# Designing a minibinder against TssJ

One surface of TssJ, a lipoprotein of the bacterial type VI secretion system, poses a mixed chemical problem. A short helix rich in aromatic rings lies beside a loop bearing both acidic and basic side chains, so a binder meets greasy surface and water-loving groups close together.

Target sequence: MTRITRTMLRATWALATLSWLAGCSALSPYSHMTKLDLTLTATDQLNLDINGRPSPVVVRLFELKHPVAFETTDFFSLYQRPKEALSPDMVASEEHELRPGETLTLKLSIDPDSRFVGIMAAYRDLDQAQWRRVQAIRAGERVTANFYLDQAGIHNGVPAVAQAGERP

Starting minibinder, 65 residues: QRRSRAEWLRIILEYFGLEIKPRDDSEESARREYATFRREVPPAIAAWYEEDEFVRLLMRVRARQ

Backbone model:
């Protein structure tokens, strides 16, 4: 190995080391918190009571490492004792009330260990309503998710009634 | 299959450990149990039943035991 070759090899290692350090530093400042922009849109006919009157629904959000316990646990255990039912998967939780015809927009800062957000709604008619959904998230990224809620439960995307309402 | 409101009430009472058929199983007992139900069941779930319906359904559930 000539002196020139040895110098070029050292310069190569220095550049690789700087690239590694610069990569870590650049990635760390750009690796912001995980975020979820969540929009929940309720129909006017939300959560009908026995008289057919619309009523508010309680919505709970769970930050999860894995979705299976959330997807398989019974409604009452999830509602009453979510930490016990979802351990060790549950990272955090929060609760909202969604009124008929309301659009609720949530900008959530998600724990870096979370991989999913479980969405549950306390519908009066648990047999007919799809009362739970899971949203996947990606660490260090922003995810946007839209759900609409009607008497049949929680659905992905824009409600069909809202699209029909665009007519003259 | 859709469960009746009486079947749902039984499920809720069993889950929350509320007594369905006490020794005193009168209508007055059922009204006292409604107060316990409102206190011990989460408000969002307790709101699924008003007092008069709760009493009627509980008396029906008790009669079938």

All structures and effects on binding described here are computed predictions, not laboratory measurements. Each variant is made from the current lead, the best design so far, and compared with it.

## The polar rim of the site

Is the F16N variant a weaker or stronger partner for the target?

Stronger, the prediction says. In helix 1 of the binder, Phe16 rests against the target's Gln80, whereas Asn16 forms a hydrogen bond with it. An amide plausibly suits this polar neighbour better than a ring does. Binder Ile11 also gains contact with target Phe76, and binder Pro42 and Ile45 with Gln80. F16N is carried forward.

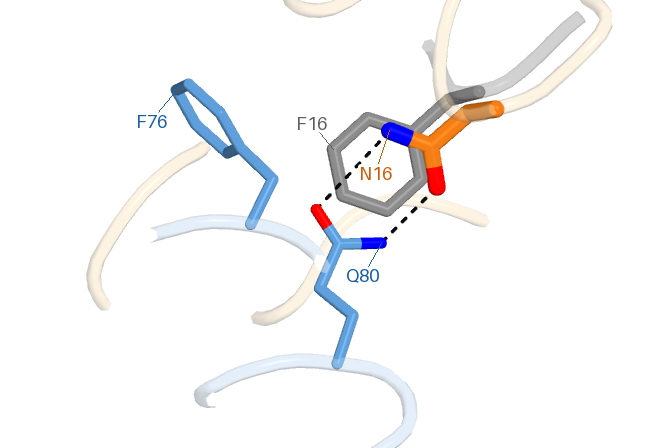
F16N beside target Phe76 and Gln80, with the old side chain gray, the new one orange and target residues blue. These views use one predicted model apiece and draw its polar contacts as dashes; the text counts only contacts that most of the models share.

In which direction does R3V shift affinity?

Downward; predicted affinity drops steeply. Arg3, in the binder's N-terminal loop, lies against target Asp127 and holds it through a salt bridge and a backbone hydrogen bond. With valine, the binder cannot be placed reliably on the target, which suggests that the charge pair helps anchor it.

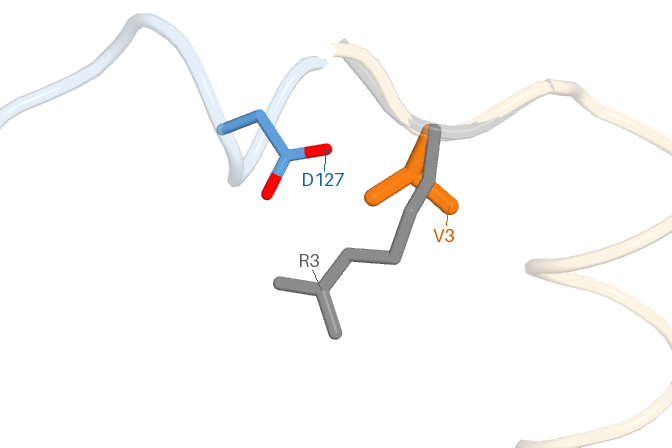
R3V, overlaid on the earlier design's pose, with target Asp127.

Is A47S favourable or unfavourable for binding?

Favourable, as modelled. Ala47, in binder helix 3, only grazes target Arg124 in the current lead, while Ser47 makes a backbone hydrogen bond to it. Alanine makes that bond too in the starting design, so the small, polar serine may simply steady the local geometry. A47S joins the lead.

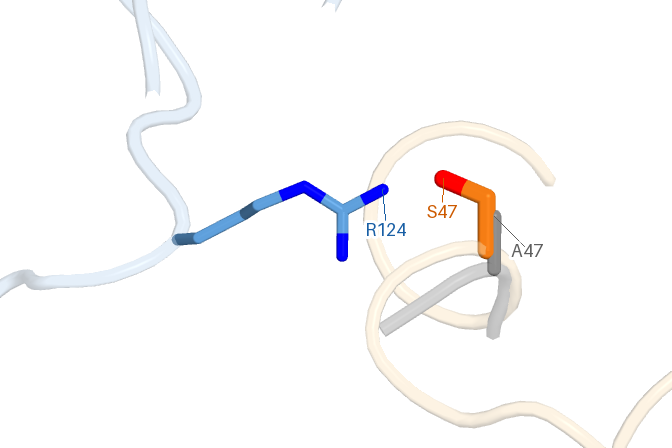
A47S next to target Arg124.

Should Q1G be considered a gain-of-binding variant?

No, predicted binding is about the same. The binder's first residue merely brushes target Asp127 as either glutamine or glycine, so there is probably little to lose. The lead keeps Gln1.

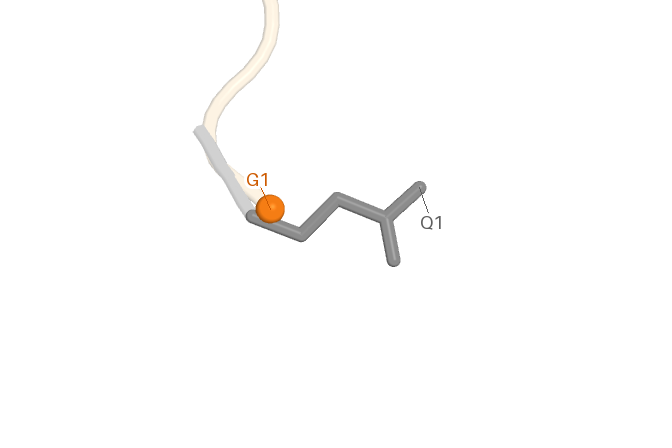
Q1G, with no target residue close enough to draw.

What does R2V do to affinity?

It lowers computed affinity sharply. Arg2, in the binder's opening loop, forms a salt bridge with target Asp125 and leans on Gln128; valine only skims Asp127 and Gln128. The lost contacts may matter in this design, though one comparison cannot establish a general requirement.

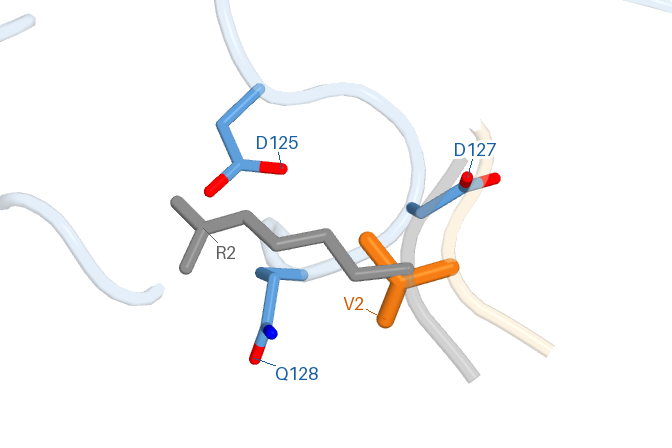
R2V with target Asp125, Asp127 and Gln128.

## The aromatic patch and the binder's N-terminus

Do Y15F, N16W and W48M together make a weaker or stronger partner?

Much weaker, by prediction. In the lead, binder Tyr15 contacts target Phe76, Ser77, Gln80 and Arg81, and binder Asn16 bonds to Gln80. The binder's Trp48, in helix 3, spans target Phe75, Phe76, Tyr123, Arg124 and Leu126. The variant has no dependable bound arrangement. Methionine may be a poor replacement for so broad a ring, but the three effects cannot be separated.

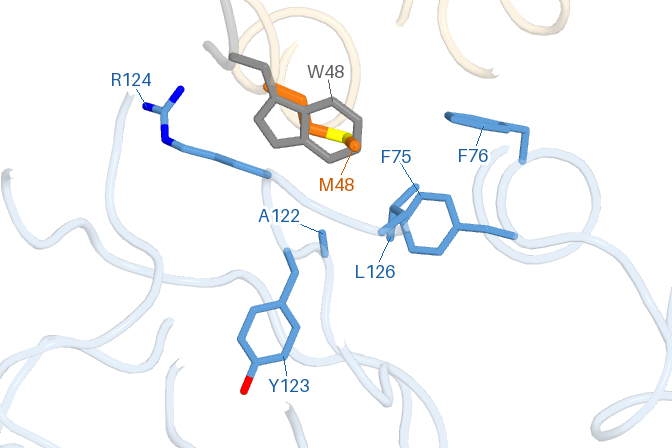
W48M among target Phe75, Phe76, Ala122, Tyr123, Arg124 and Leu126.

Which way does P42A move affinity?

Far downward, in the model. Pro42, in the loop before binder helix 3, touches target Tyr79 and Gln80, while alanine reaches only Tyr79. Proline also restricts the backbone, so the cost may reflect a looser loop as well as the missing contact.

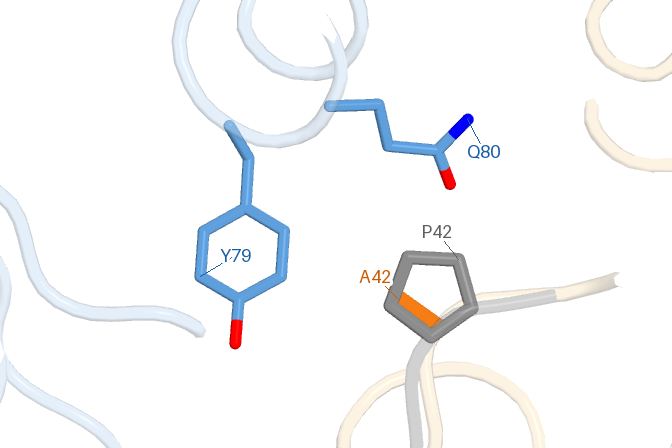
P42A beside target Tyr79 and Gln80.

Is the combination of A44S, I45V and S47D favourable or unfavourable?

Strongly unfavourable for predicted binding. All three lie in binder helix 3, where Ala44 meets target Val58 and Tyr79, Ile45 covers target Phe75, Phe76, Tyr79 and Gln80, and Ser47 bonds to target Arg124. No trustworthy complex emerges for the variant. Reduced nonpolar packing is a possible cause, but no single substitution can be blamed.

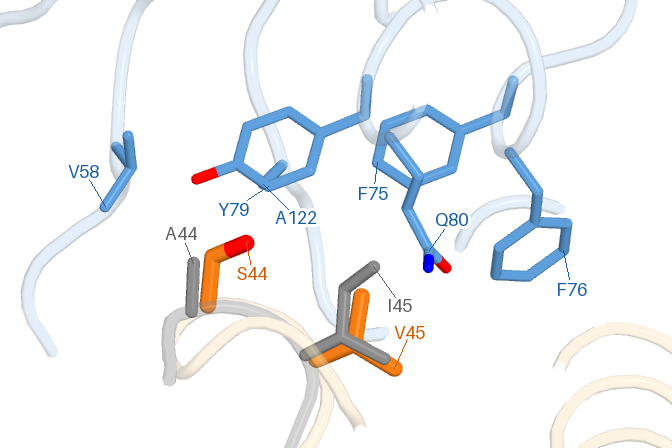
I45V and A44S, overlaid on the earlier design's pose, with target Val58, Phe75, Phe76, Tyr79, Gln80 and Ala122.

Does Q1R count as a gain-of-binding variant?

No, it is modelled as roughly neutral. Arginine could in principle pair with target Asp127, but like glutamine it makes only glancing contact, perhaps because the binder's chain end is mobile. Gln1 stays.

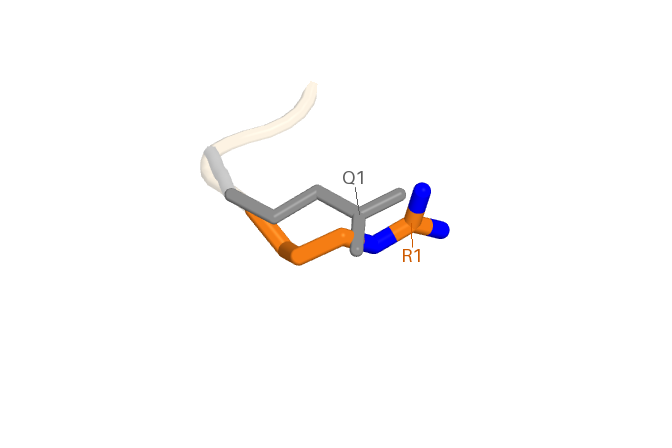
Q1R, with no target residue near enough to show.

What do Q1V, I11V and A44L together do to affinity?

They lower predicted affinity. Each binder position keeps its target neighbours: Val1 grazes Asp127, Val11 in helix 1 meets Phe76, and Leu44 meets Val58 and Tyr79. However, binder Ile45 loses contact with target Phe75. The bulkier leucine might nudge helix 3 outward, although it is not tested alone.

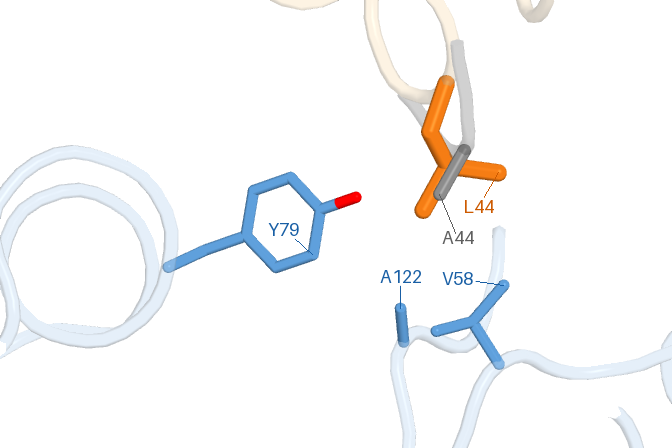
A44L with target Val58, Tyr79 and Ala122.

## Along the binder's first helix

Is the I12L variant a weaker or stronger partner?

It is expected to be far weaker. Both isomers sit against target Phe76, but with leucine, binder Tyr15 no longer rests on target Arg81. Moving the side chain's branch point may disturb the helix's fit, though the contacts do not fully explain so large a loss.

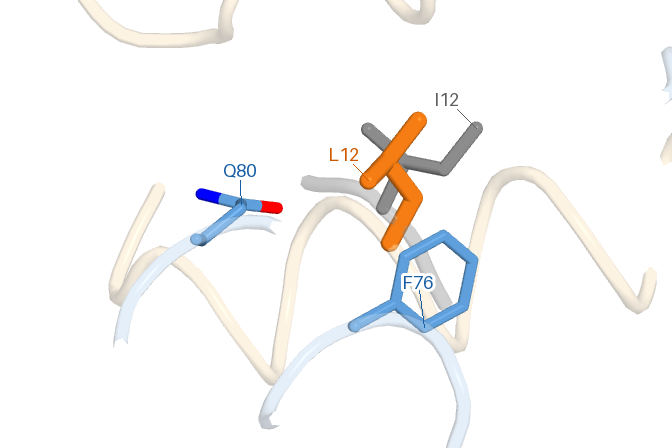
I12L near target Phe76 and Gln80.

In which direction does N16F shift affinity?

Downward, by a wide computed margin. Restoring phenylalanine trades the hydrogen bond to target Gln80 for simple packing. Binder Ile11 loses target Phe76, and binder Tyr15 loses its hydrogen bond to target Ser77 and its packing against Arg81. Position 16 therefore seems to influence how its helical neighbours settle.

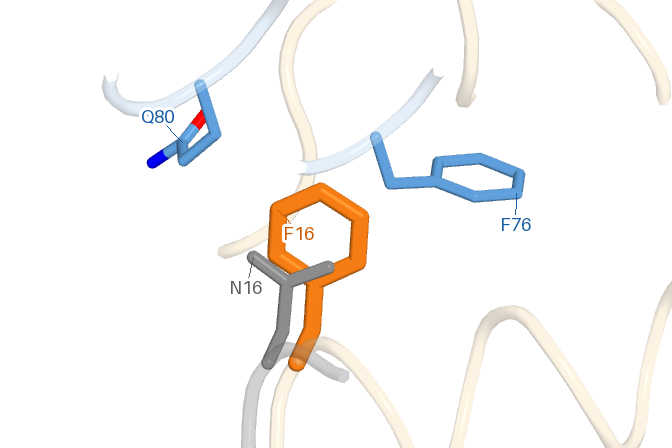
N16F near target Phe76 and Gln80.

Is Y15R favourable or unfavourable for binding?

Very unfavourable, the model indicates. Arginine gains a salt bridge to target Asp74 and still touches Phe76 and bonds to Ser77, but it gives up tyrosine's contacts with Gln80 and Arg81. Binder Arg2 also slips off target Gln128. A new charge pair apparently cannot repay the loss of the ring's broad coverage.

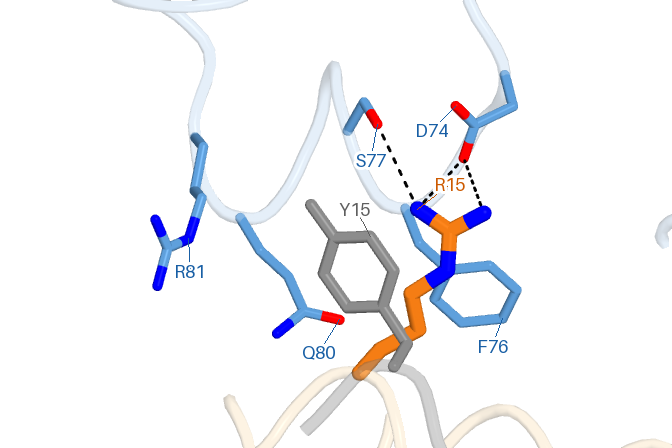
Y15R with target Asp74, Phe76, Ser77, Gln80 and Arg81.

Should Y15A with E19P and R64E be considered a gain-of-binding variant?

No, predicted binding falls heavily. Alanine removes the ring at binder position 15, while the binder's Glu19, in a loop, and Arg64, in helix 4, have no lasting target contacts to lose. The variant cannot be positioned with confidence. The missing ring is a natural suspect, but the proline or the charge reversal could also contribute.

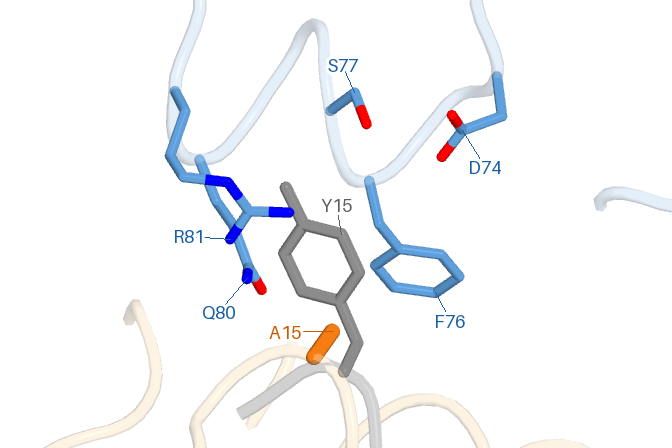
Y15A with target Asp74, Phe76, Ser77, Gln80 and Arg81.

## The flanks of the aromatic patch

What does S47Q do to affinity?

It greatly lowers modelled affinity. Glutamine keeps the backbone hydrogen bond that serine makes to target Arg124, so the contacts do not explain the result. A longer side chain may be harder to accommodate at this point on helix 3.

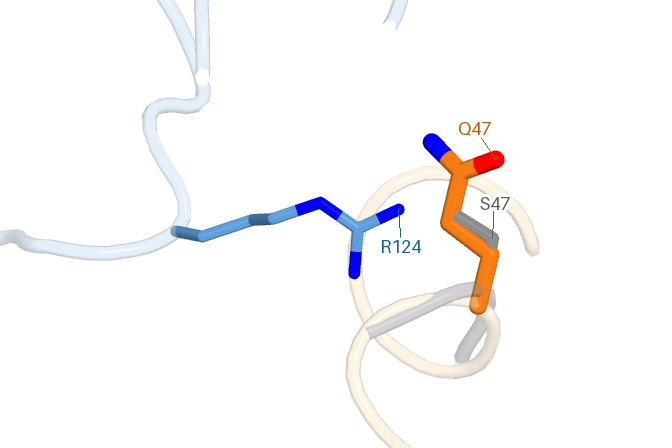
S47Q next to target Arg124.

Do Y15F, E40K and R64Q together make a weaker or stronger partner?

Stronger, according to the prediction. Binder Phe15 still covers target Phe76, Ser77, Gln80 and Arg81; it lacks tyrosine's hydrogen bond to Ser77 but has a backbone hydrogen bond with Arg81. The hydroxyl thus seems dispensable. Binder positions 40, in helix 2, and 64 make no persistent target contact before or after. The gain cannot be assigned to one substitution, and all three are carried forward.

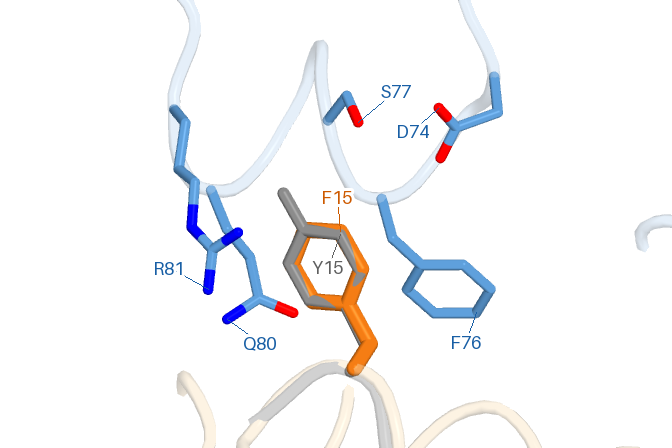
Y15F with target Asp74, Phe76, Ser77, Gln80 and Arg81.

Which way do F15S, N16F and S47W together move affinity?

Downward; computed affinity plunges. Binder Ser15 retains only target Phe76, and binder Phe16 lies against Phe76 and Gln80 without a hydrogen bond. Trp47 exchanges its position's backbone bond for packing against target Asn47, Asp49, Ser55 and Arg124. Binder Arg5 leaves target Ile50 and approaches the like-charged Arg124, while binder Pro42 and Ala44 lose target Gln80 and Tyr79, respectively. This suggests a shifted interface, with no single cause isolated.

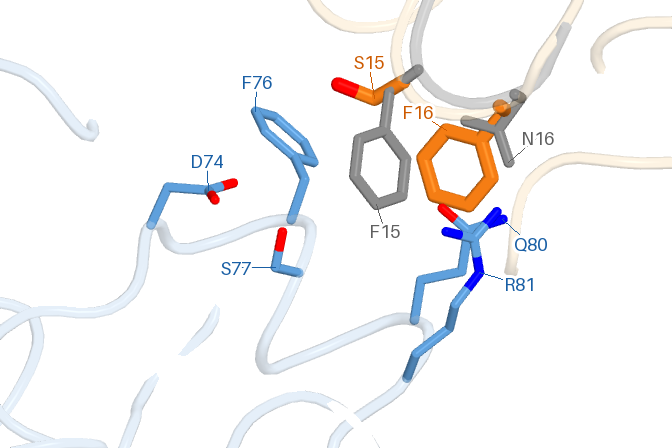
F15S and N16F with target Asp74, Phe76, Ser77, Gln80 and Arg81.

Is N16A favourable or unfavourable for binding?

Unfavourable, as predicted. Alanine loses the hydrogen bond to target Gln80 and makes no consistent contact in its place. Asparagine's advantage therefore probably involves its amide as well as its modest size.

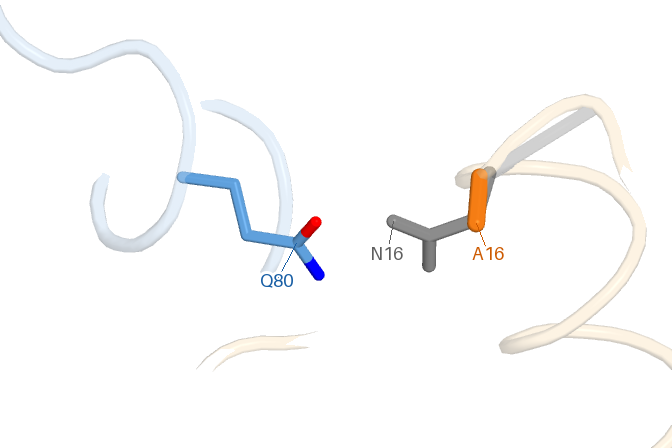
N16A beside target Gln80.

Made on the current lead, is R2V a gain-of-binding variant?

No, expected binding is about unchanged. Valine again forfeits the salt bridge to target Asp125, but this time it stays seated against Gln128. That may help explain why the earlier penalty disappears, and it shows that a substitution's effect can depend on the rest of the design. The lead keeps Arg2.

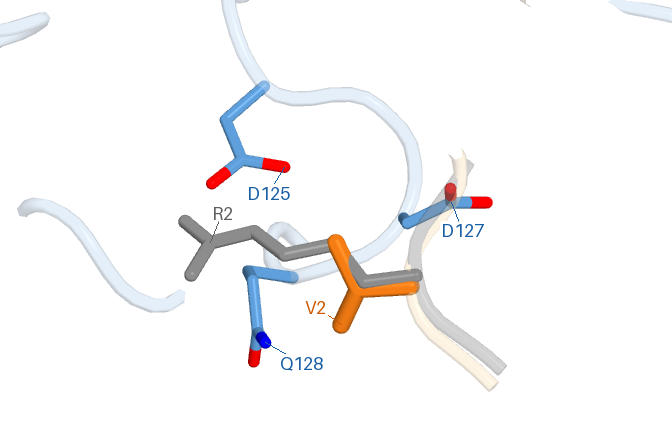
R2V with target Asp125, Asp127 and Gln128.

## The whole interface

The best design overall carries Y15F, F16N, E40K, A47S and R64Q. It is predicted to bind far better than the starting design, with a confidently modelled interface.

Final sequence: QRRSRAEWLRIILEFNGLEIKPRDDSEESARREYATFRRKVPPAIASWYEEDEFVRLLMRVRAQQ

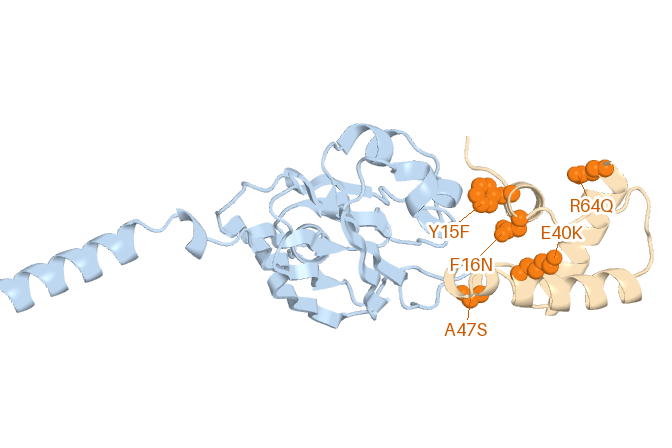
The final complex, with the target pale blue, the binder pale orange and side chains that differ from the start as orange spheres.

The predictions favour a nonpolar face over the target's Phe75, Phe76 and Tyr79, built from binder Trp8, Ile11, Ile12, Pro42, Ala44, Ile45 and Trp48, with an aromatic ring at position 15. Single substitutions support Ile12, Pro42 and that ring; the others are inferred from contacts or combined changes. Around this face, the favoured binder residues are asparagine at 16 for target Gln80, a small serine at 47 by target Arg124, and arginine at 3 for target Asp127.

Binder position 1 looks tolerant, and the value of Arg2 depends on context. The predictions argue against valine at 3, leucine at 12, arginine at 15, phenylalanine or alanine at 16, alanine at 42 and glutamine at 47. They favour preserving close nonpolar fit at the centre and matching polar partners at the rim.